# Minibinder variants against a Burkholderia cytoplasmic protein

The target was a cytoplasmic protein from Burkholderia.

Target sequence: MIADKQVASALNDMILQMGADLDRSLLTVQASCPESEFVAYREFVSQVMSTMLTDFMNPLYARHPDLKPPELT

Starting binder sequence: SEKGKILIAAYKVMRAFGKLIEGKITLEETKKAIETVYDDVFVLELVRNIAKVVIEAVDGDETNYKNMEEALKVTEELIAQN

None of these binders was made or assayed, and all structures and binding outcomes were computed.

Round 1. The first mutation put glutamate in place of Lys3, a binder loop residue with no consistent target contact. Predicted binding was essentially unaffected, and the starting design remained the parent. Glu3 lay against the target's Ala20, but that contact and the reversed charge apparently brought no net benefit.

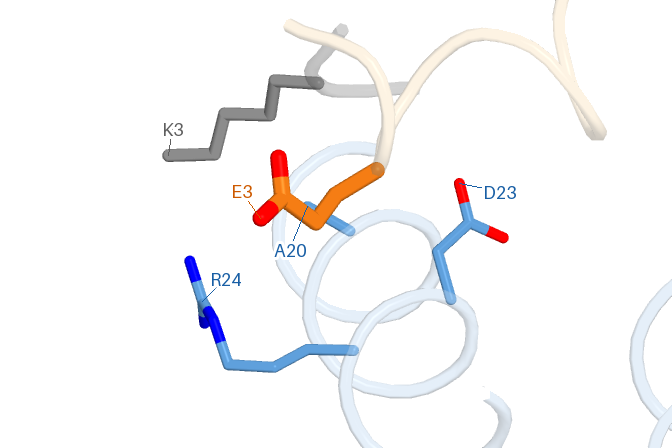
Glutamate (orange) in place of Lys3 (gray, old binder overlaid on the new pose), with target Ala20, Asp23 and Arg24 in blue. Dashes in these pictures mark polar contacts in a single prediction; the description keeps to bonds found in a majority of the models.

Round 2. Threonine went in place of Ile6, which sat in the binder's first helix against target Asp23 and Met49. With this mutation, modelled binding came out far stronger, and the variant became the parent. Thr6 kept the Met49 contact and hydrogen-bonded to Asp23, probably a better arrangement for a carboxylate than having a hydrocarbon beside it. Elsewhere, binder Lys3 reached target Leu16 and Gln17, and binder Ile8 reached target Pro69, while binder Tyr11 left target Lys68.

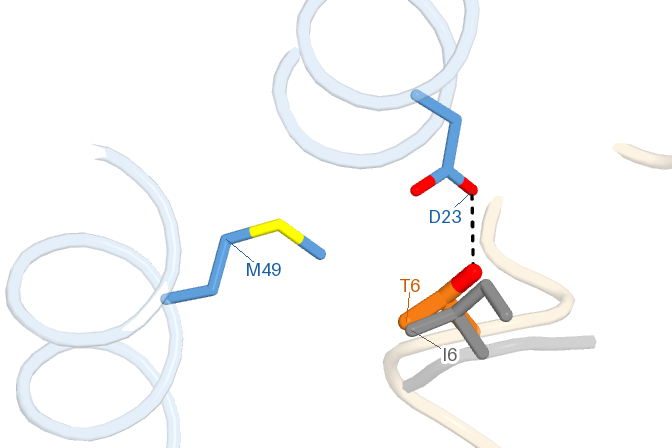
Threonine in place of Ile6, with target Asp23 and Met49.

Round 3. Asparagine was tried in place of Glu45, which extended from the binder's third helix to lie against target Arg42 and form a salt bridge with it, close to the like charge of target Glu43. Predicted binding got far worse, and the parent was kept. Asn45 only grazed target Arg42 and Ser46, and binder Asn49 lost its hydrogen bond to the Ser46 backbone. Losing the hold on Arg42 seemed to outweigh any relief from charge repulsion.

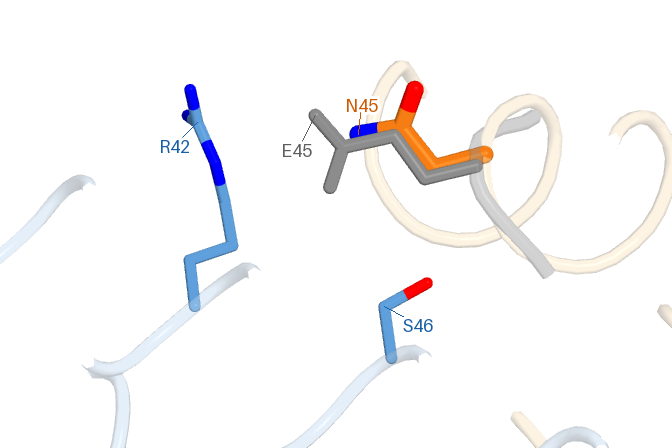
Asparagine in place of Glu45, with target Arg42 and Ser46.

Round 4. Isoleucine went in place of Phe42, a third-helix residue whose ring rested among target Leu26, Arg42, Val45, Ser46 and Met49. The variant was predicted to associate less readily than the parent and was dropped. Ile42 reached only Leu26 and Arg42, suggesting that a smaller, branched side chain could not cover this patch. The binder's N-terminal end also lost contacts with target Leu16 and Gln17, although it gained backbone hydrogen bonds to target Asp23.

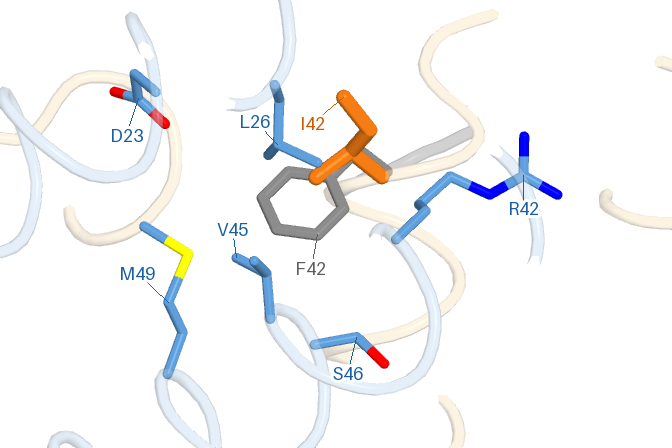
Isoleucine in place of Phe42, with target Asp23, Leu26, Arg42, Val45, Ser46 and Met49.

Round 5. This round put methionine in place of Tyr11, a first-helix residue touching target Leu53, Met57, Tyr61 and Leu72. Computed binding suffered, so tyrosine stayed. Met11 met the same partners, but a flexible chain may have filled the space between them less well than a rigid ring. Binder Arg15 also gained contact with target Leu72 while approaching the like charge of target Lys68, and binder Ile50 left target Thr54.

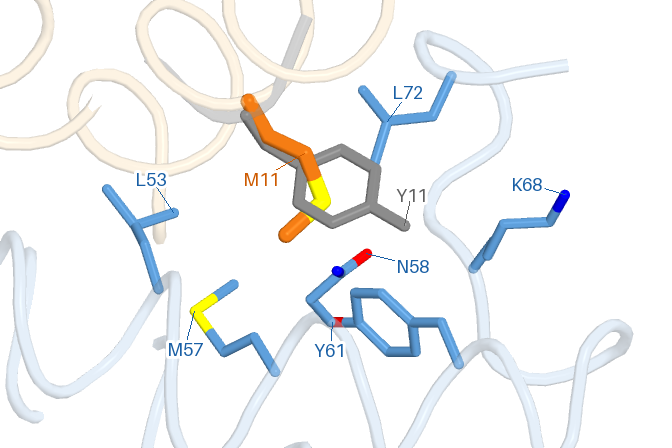
Methionine in place of Tyr11, with target Leu53, Met57, Asn58, Tyr61, Lys68 and Leu72.

Round 6. Tyrosine was tried in place of Phe42, adding a hydroxyl to the ring that faced target Leu26, Arg42, Val45, Ser46 and Met49. With tyrosine, predicted binding came out far weaker than for the parent, which was retained. Tyr42 hydrogen-bonded to target Asp23 but lost Ser46, and the binder's N-terminal end gave up contacts with target Leu16 and Gln17. Accommodating the hydroxyl may have shifted the binder at a cost the new bond could not repay.

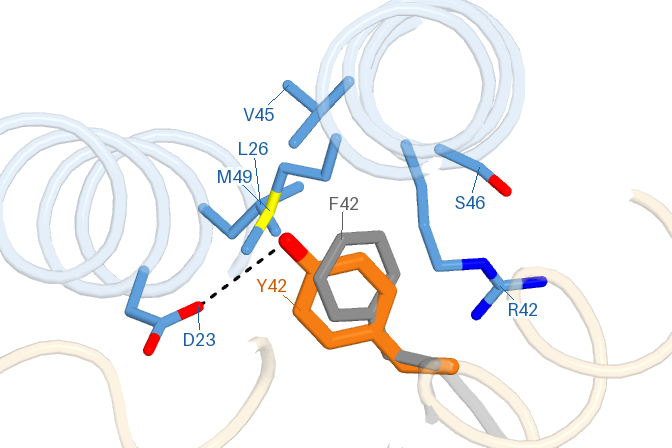
Tyrosine in place of Phe42, with target Asp23, Leu26, Arg42, Val45, Ser46 and Met49.

Round 7. Lysine went in place of Val53, a third-helix residue that only brushed target Thr54. Binding to the target got better in the prediction, and the mutation was carried forward alongside Thr6. Lys53 lay against Thr54 and hydrogen-bonded to it. Its length probably let it span a gap that valine could not, bringing an amino group to a polar part of the target helix.

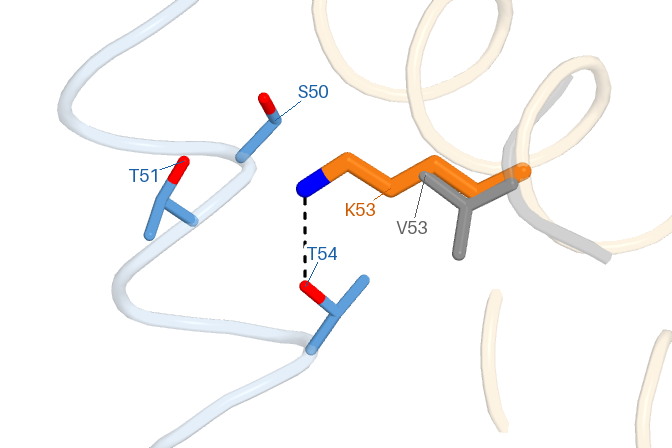
Lysine in place of Val53, with target Ser50, Thr51 and Thr54.

Round 8. Glycine in place of Phe42 removed the side chain that met target Leu26, Arg42, Val45, Ser46 and Met49. This variant was expected to associate less readily than the parent and was set aside. Gly42 made only a glancing contact with Arg42, presumably leaving the hydrophobic patch uncovered. Binder Lys3 also lost target Asp13, Leu16 and Gln17, and new hydrogen bonds to target Asp23 and Glu71 apparently did not compensate.

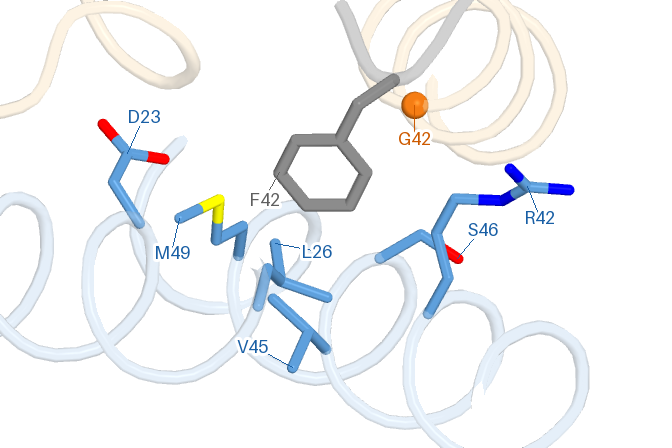
Glycine in place of Phe42, with target Asp23, Leu26, Arg42, Val45, Ser46 and Met49.

Round 9. Lysine was tried in place of Thr6, which hydrogen-bonded to target Asp23 and touched target Met49. Predicted binding suffered greatly, and threonine was kept. Lys6 lay against Asp23 without a hydrogen bond or salt bridge, and it no longer met Met49. Opposite charges were evidently not enough, perhaps because lysine was too long to place its amino group on so close a partner.

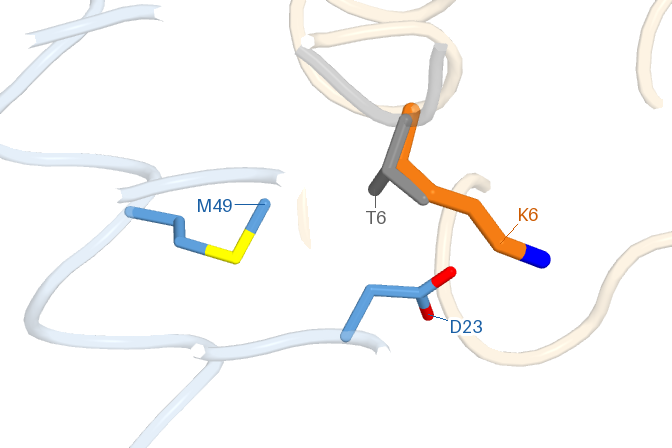
Lysine in place of Thr6, with target Asp23 and Met49.

Round 10. Leucine went in place of Ile8, a first-helix residue in contact with target Pro69, Glu71 and Leu72. With leucine, computed binding came out weaker, and the parent stood. Leu8 kept the same partners, while binder Tyr11 traded target Met57 for Lys68, binder Lys3 lost target Asp13, and binder Lys12 bonded to the target's Glu71 backbone. These mixed changes did not clearly explain the result, though the different branching may have mattered.

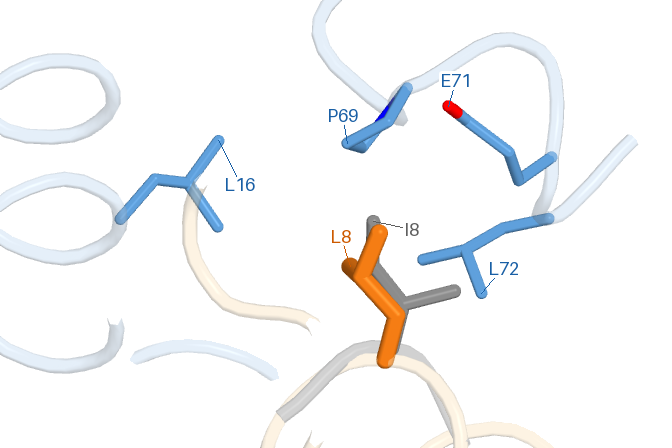
Leucine in place of Ile8, with target Leu16, Pro69, Glu71 and Leu72.

Round 11. This round put leucine in place of Tyr11, whose ring lay among target Leu53, Met57, Tyr61 and Leu72. Modelled binding got worse, and the mutation was dropped. Leu11 did not reach Met57, and target Leu72 lost binder Ile8 while gaining binder Arg15. Together with the methionine result, this suggested that the site needed tyrosine's size or flat shape as well as a hydrophobic surface.

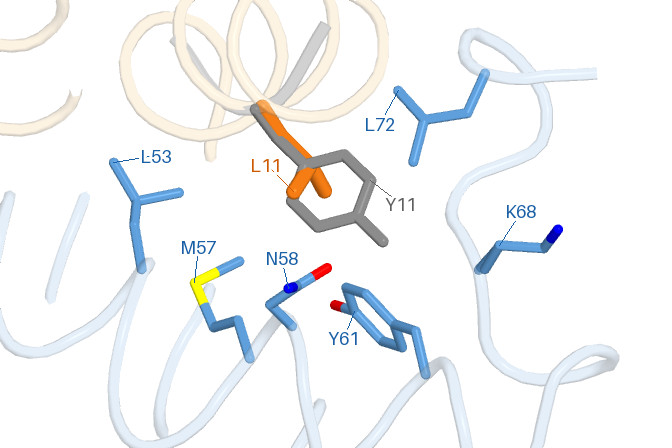
Leucine in place of Tyr11, with target Leu53, Met57, Asn58, Tyr61, Lys68 and Leu72.

Round 12. Leucine was tried in place of Glu45, which lay along target Arg42 and formed a salt bridge with it. The variant was predicted to associate more readily than the parent and replaced it. Leu45 still rested on Arg42, and binder Asn49 gained a hydrogen bond to target Gln47 and a contact with target Ser50. Arginine has a nonpolar stretch before its charged tip, and close contact with this side chain appeared to matter more than charge pairing.

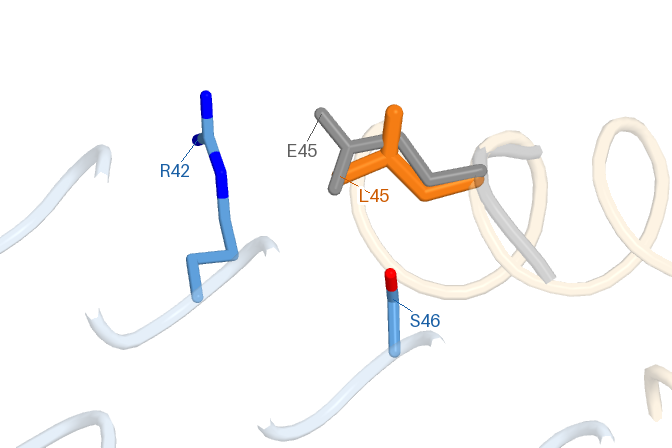
Leucine in place of Glu45, with target Arg42 and Ser46.

Round 13. Lysine went in place of Tyr38, a binder loop residue with no lasting target contact. Predicted binding was about the same, and the parent was unchanged. Lys38 also stayed clear of the target, which probably explained why the added charge made so little difference.

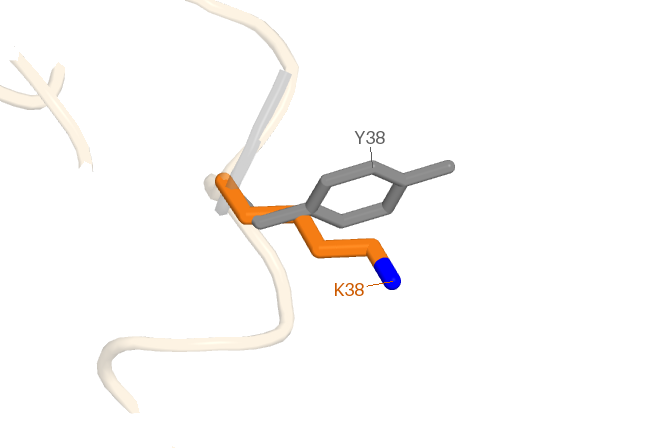
Lysine in place of Tyr38, with no target residue near enough to draw.

Round 14. Valine was tried in place of Gly4, a binder loop residue whose backbone hydrogen-bonded to that of target Leu16. With valine, modelled binding came out weaker than for the parent, so glycine stayed. Val4 touched Leu16, but the backbone bond was gone. Binder Lys3 moved from target Leu16 and Gln17 to Ala20, and binder Leu7 lost target Ile15. Glycine's small size and flexibility likely allowed the two backbones to approach closely.

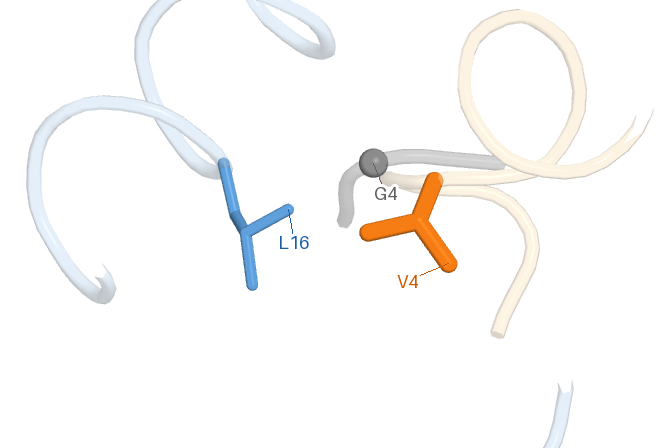
Valine in place of Gly4, with target Leu16.

Round 15. Alanine went in place of Leu45, which rested on target Arg42. Computed binding got far worse, and leucine was retained. Ala45 merely skimmed target Ser46, and the binder's first helix lost contacts with target Ile15, Leu16 and Met57. Like asparagine, alanine failed to engage Arg42, the contact that glutamate and leucine shared and the likely source of this position's value.

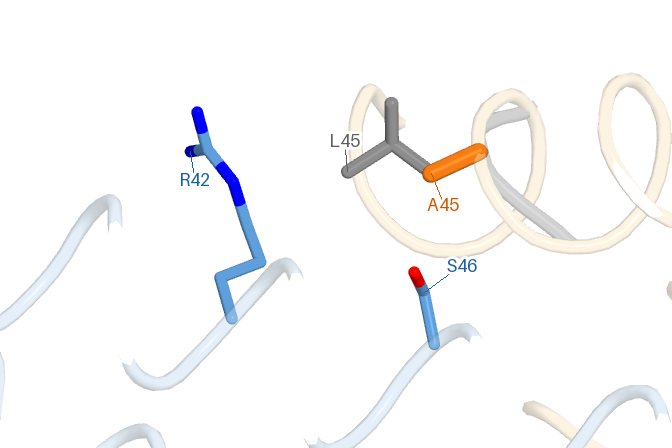
Alanine in place of Leu45, with target Arg42 and Ser46.

Round 16. Isoleucine was tried in place of Leu46, a third-helix residue set against target Ser46, Met49 and Ser50. The variant was predicted to associate about as readily as the parent and was not carried forward. Ile46 kept the same partners, while target Ser50 exchanged binder Asn49 for binder Ile50. This site seemed to accept either branching pattern.

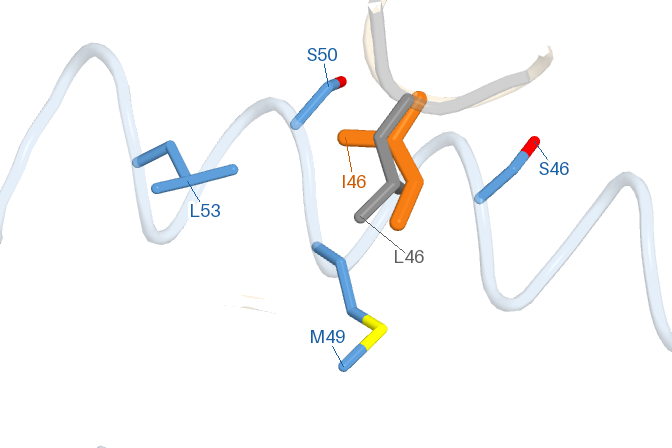
Isoleucine in place of Leu46, with target Ser46, Met49, Ser50 and Leu53.

Round 17. Valine went in place of Ile25, a binder loop residue without a stable target contact. Predicted binding was essentially unaffected, and the parent was kept. Val25 found no target partner either, so losing a methylene group there presumably left the interface alone.

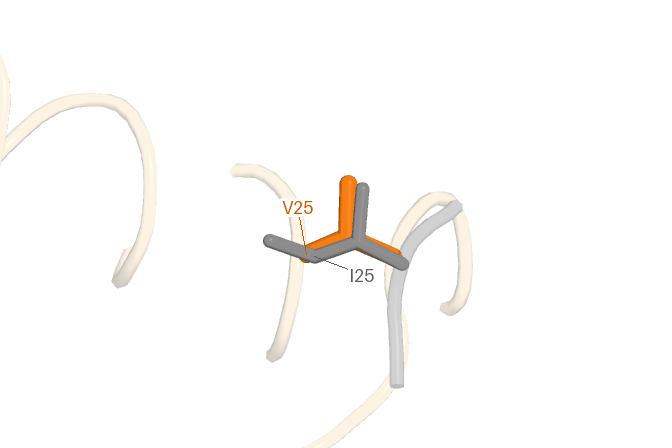
Valine in place of Ile25, with no target residue near enough to draw.

The best design overall carried threonine in place of Ile6, leucine in place of Glu45 and lysine in place of Val53. Its predicted binding was far better than that of the starting design, and its interface was modelled with confidence.

Final binder sequence: SEKGKTLIAAYKVMRAFGKLIEGKITLEETKKAIETVYDDVFVLLLVRNIAKKVIEAVDGDETNYKNMEEALKVTEELIAQN

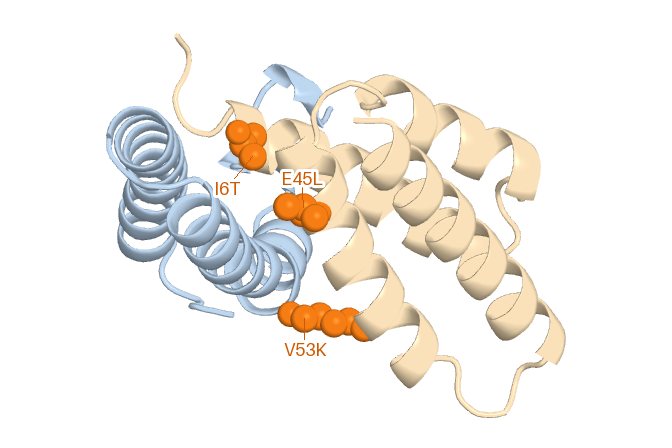
The final complex, with the target in pale blue, the binder in pale orange and the side chains that differ from the start as orange spheres.

The predictions favored a largely hydrophobic face built from the binder's first and third helices. Phenylalanine suited binder position 42, over the target patch around Leu26, Val45 and Met49, and tyrosine suited position 11, among target Leu53, Met57, Tyr61 and Leu72. Isoleucine was preferred at position 8 and leucine at 45, against target Arg42, while either served at 46. Binder Leu7, Met14 and Ile50 all met target Leu53 but were never varied.

Around that face, the predictions favored polar groups with the right reach: threonine at binder position 6 for target Asp23, lysine at 53 for target Thr51 and Thr54, and a glycine backbone at 4 for target Leu16. They disfavored nonaromatic replacements at 11 and 42, a ring hydroxyl at 42, valine at 4, larger side chains at 6, and residues at 45 that lost hold of target Arg42. The loop mutations at 3, 25 and 38 offered no predicted gain.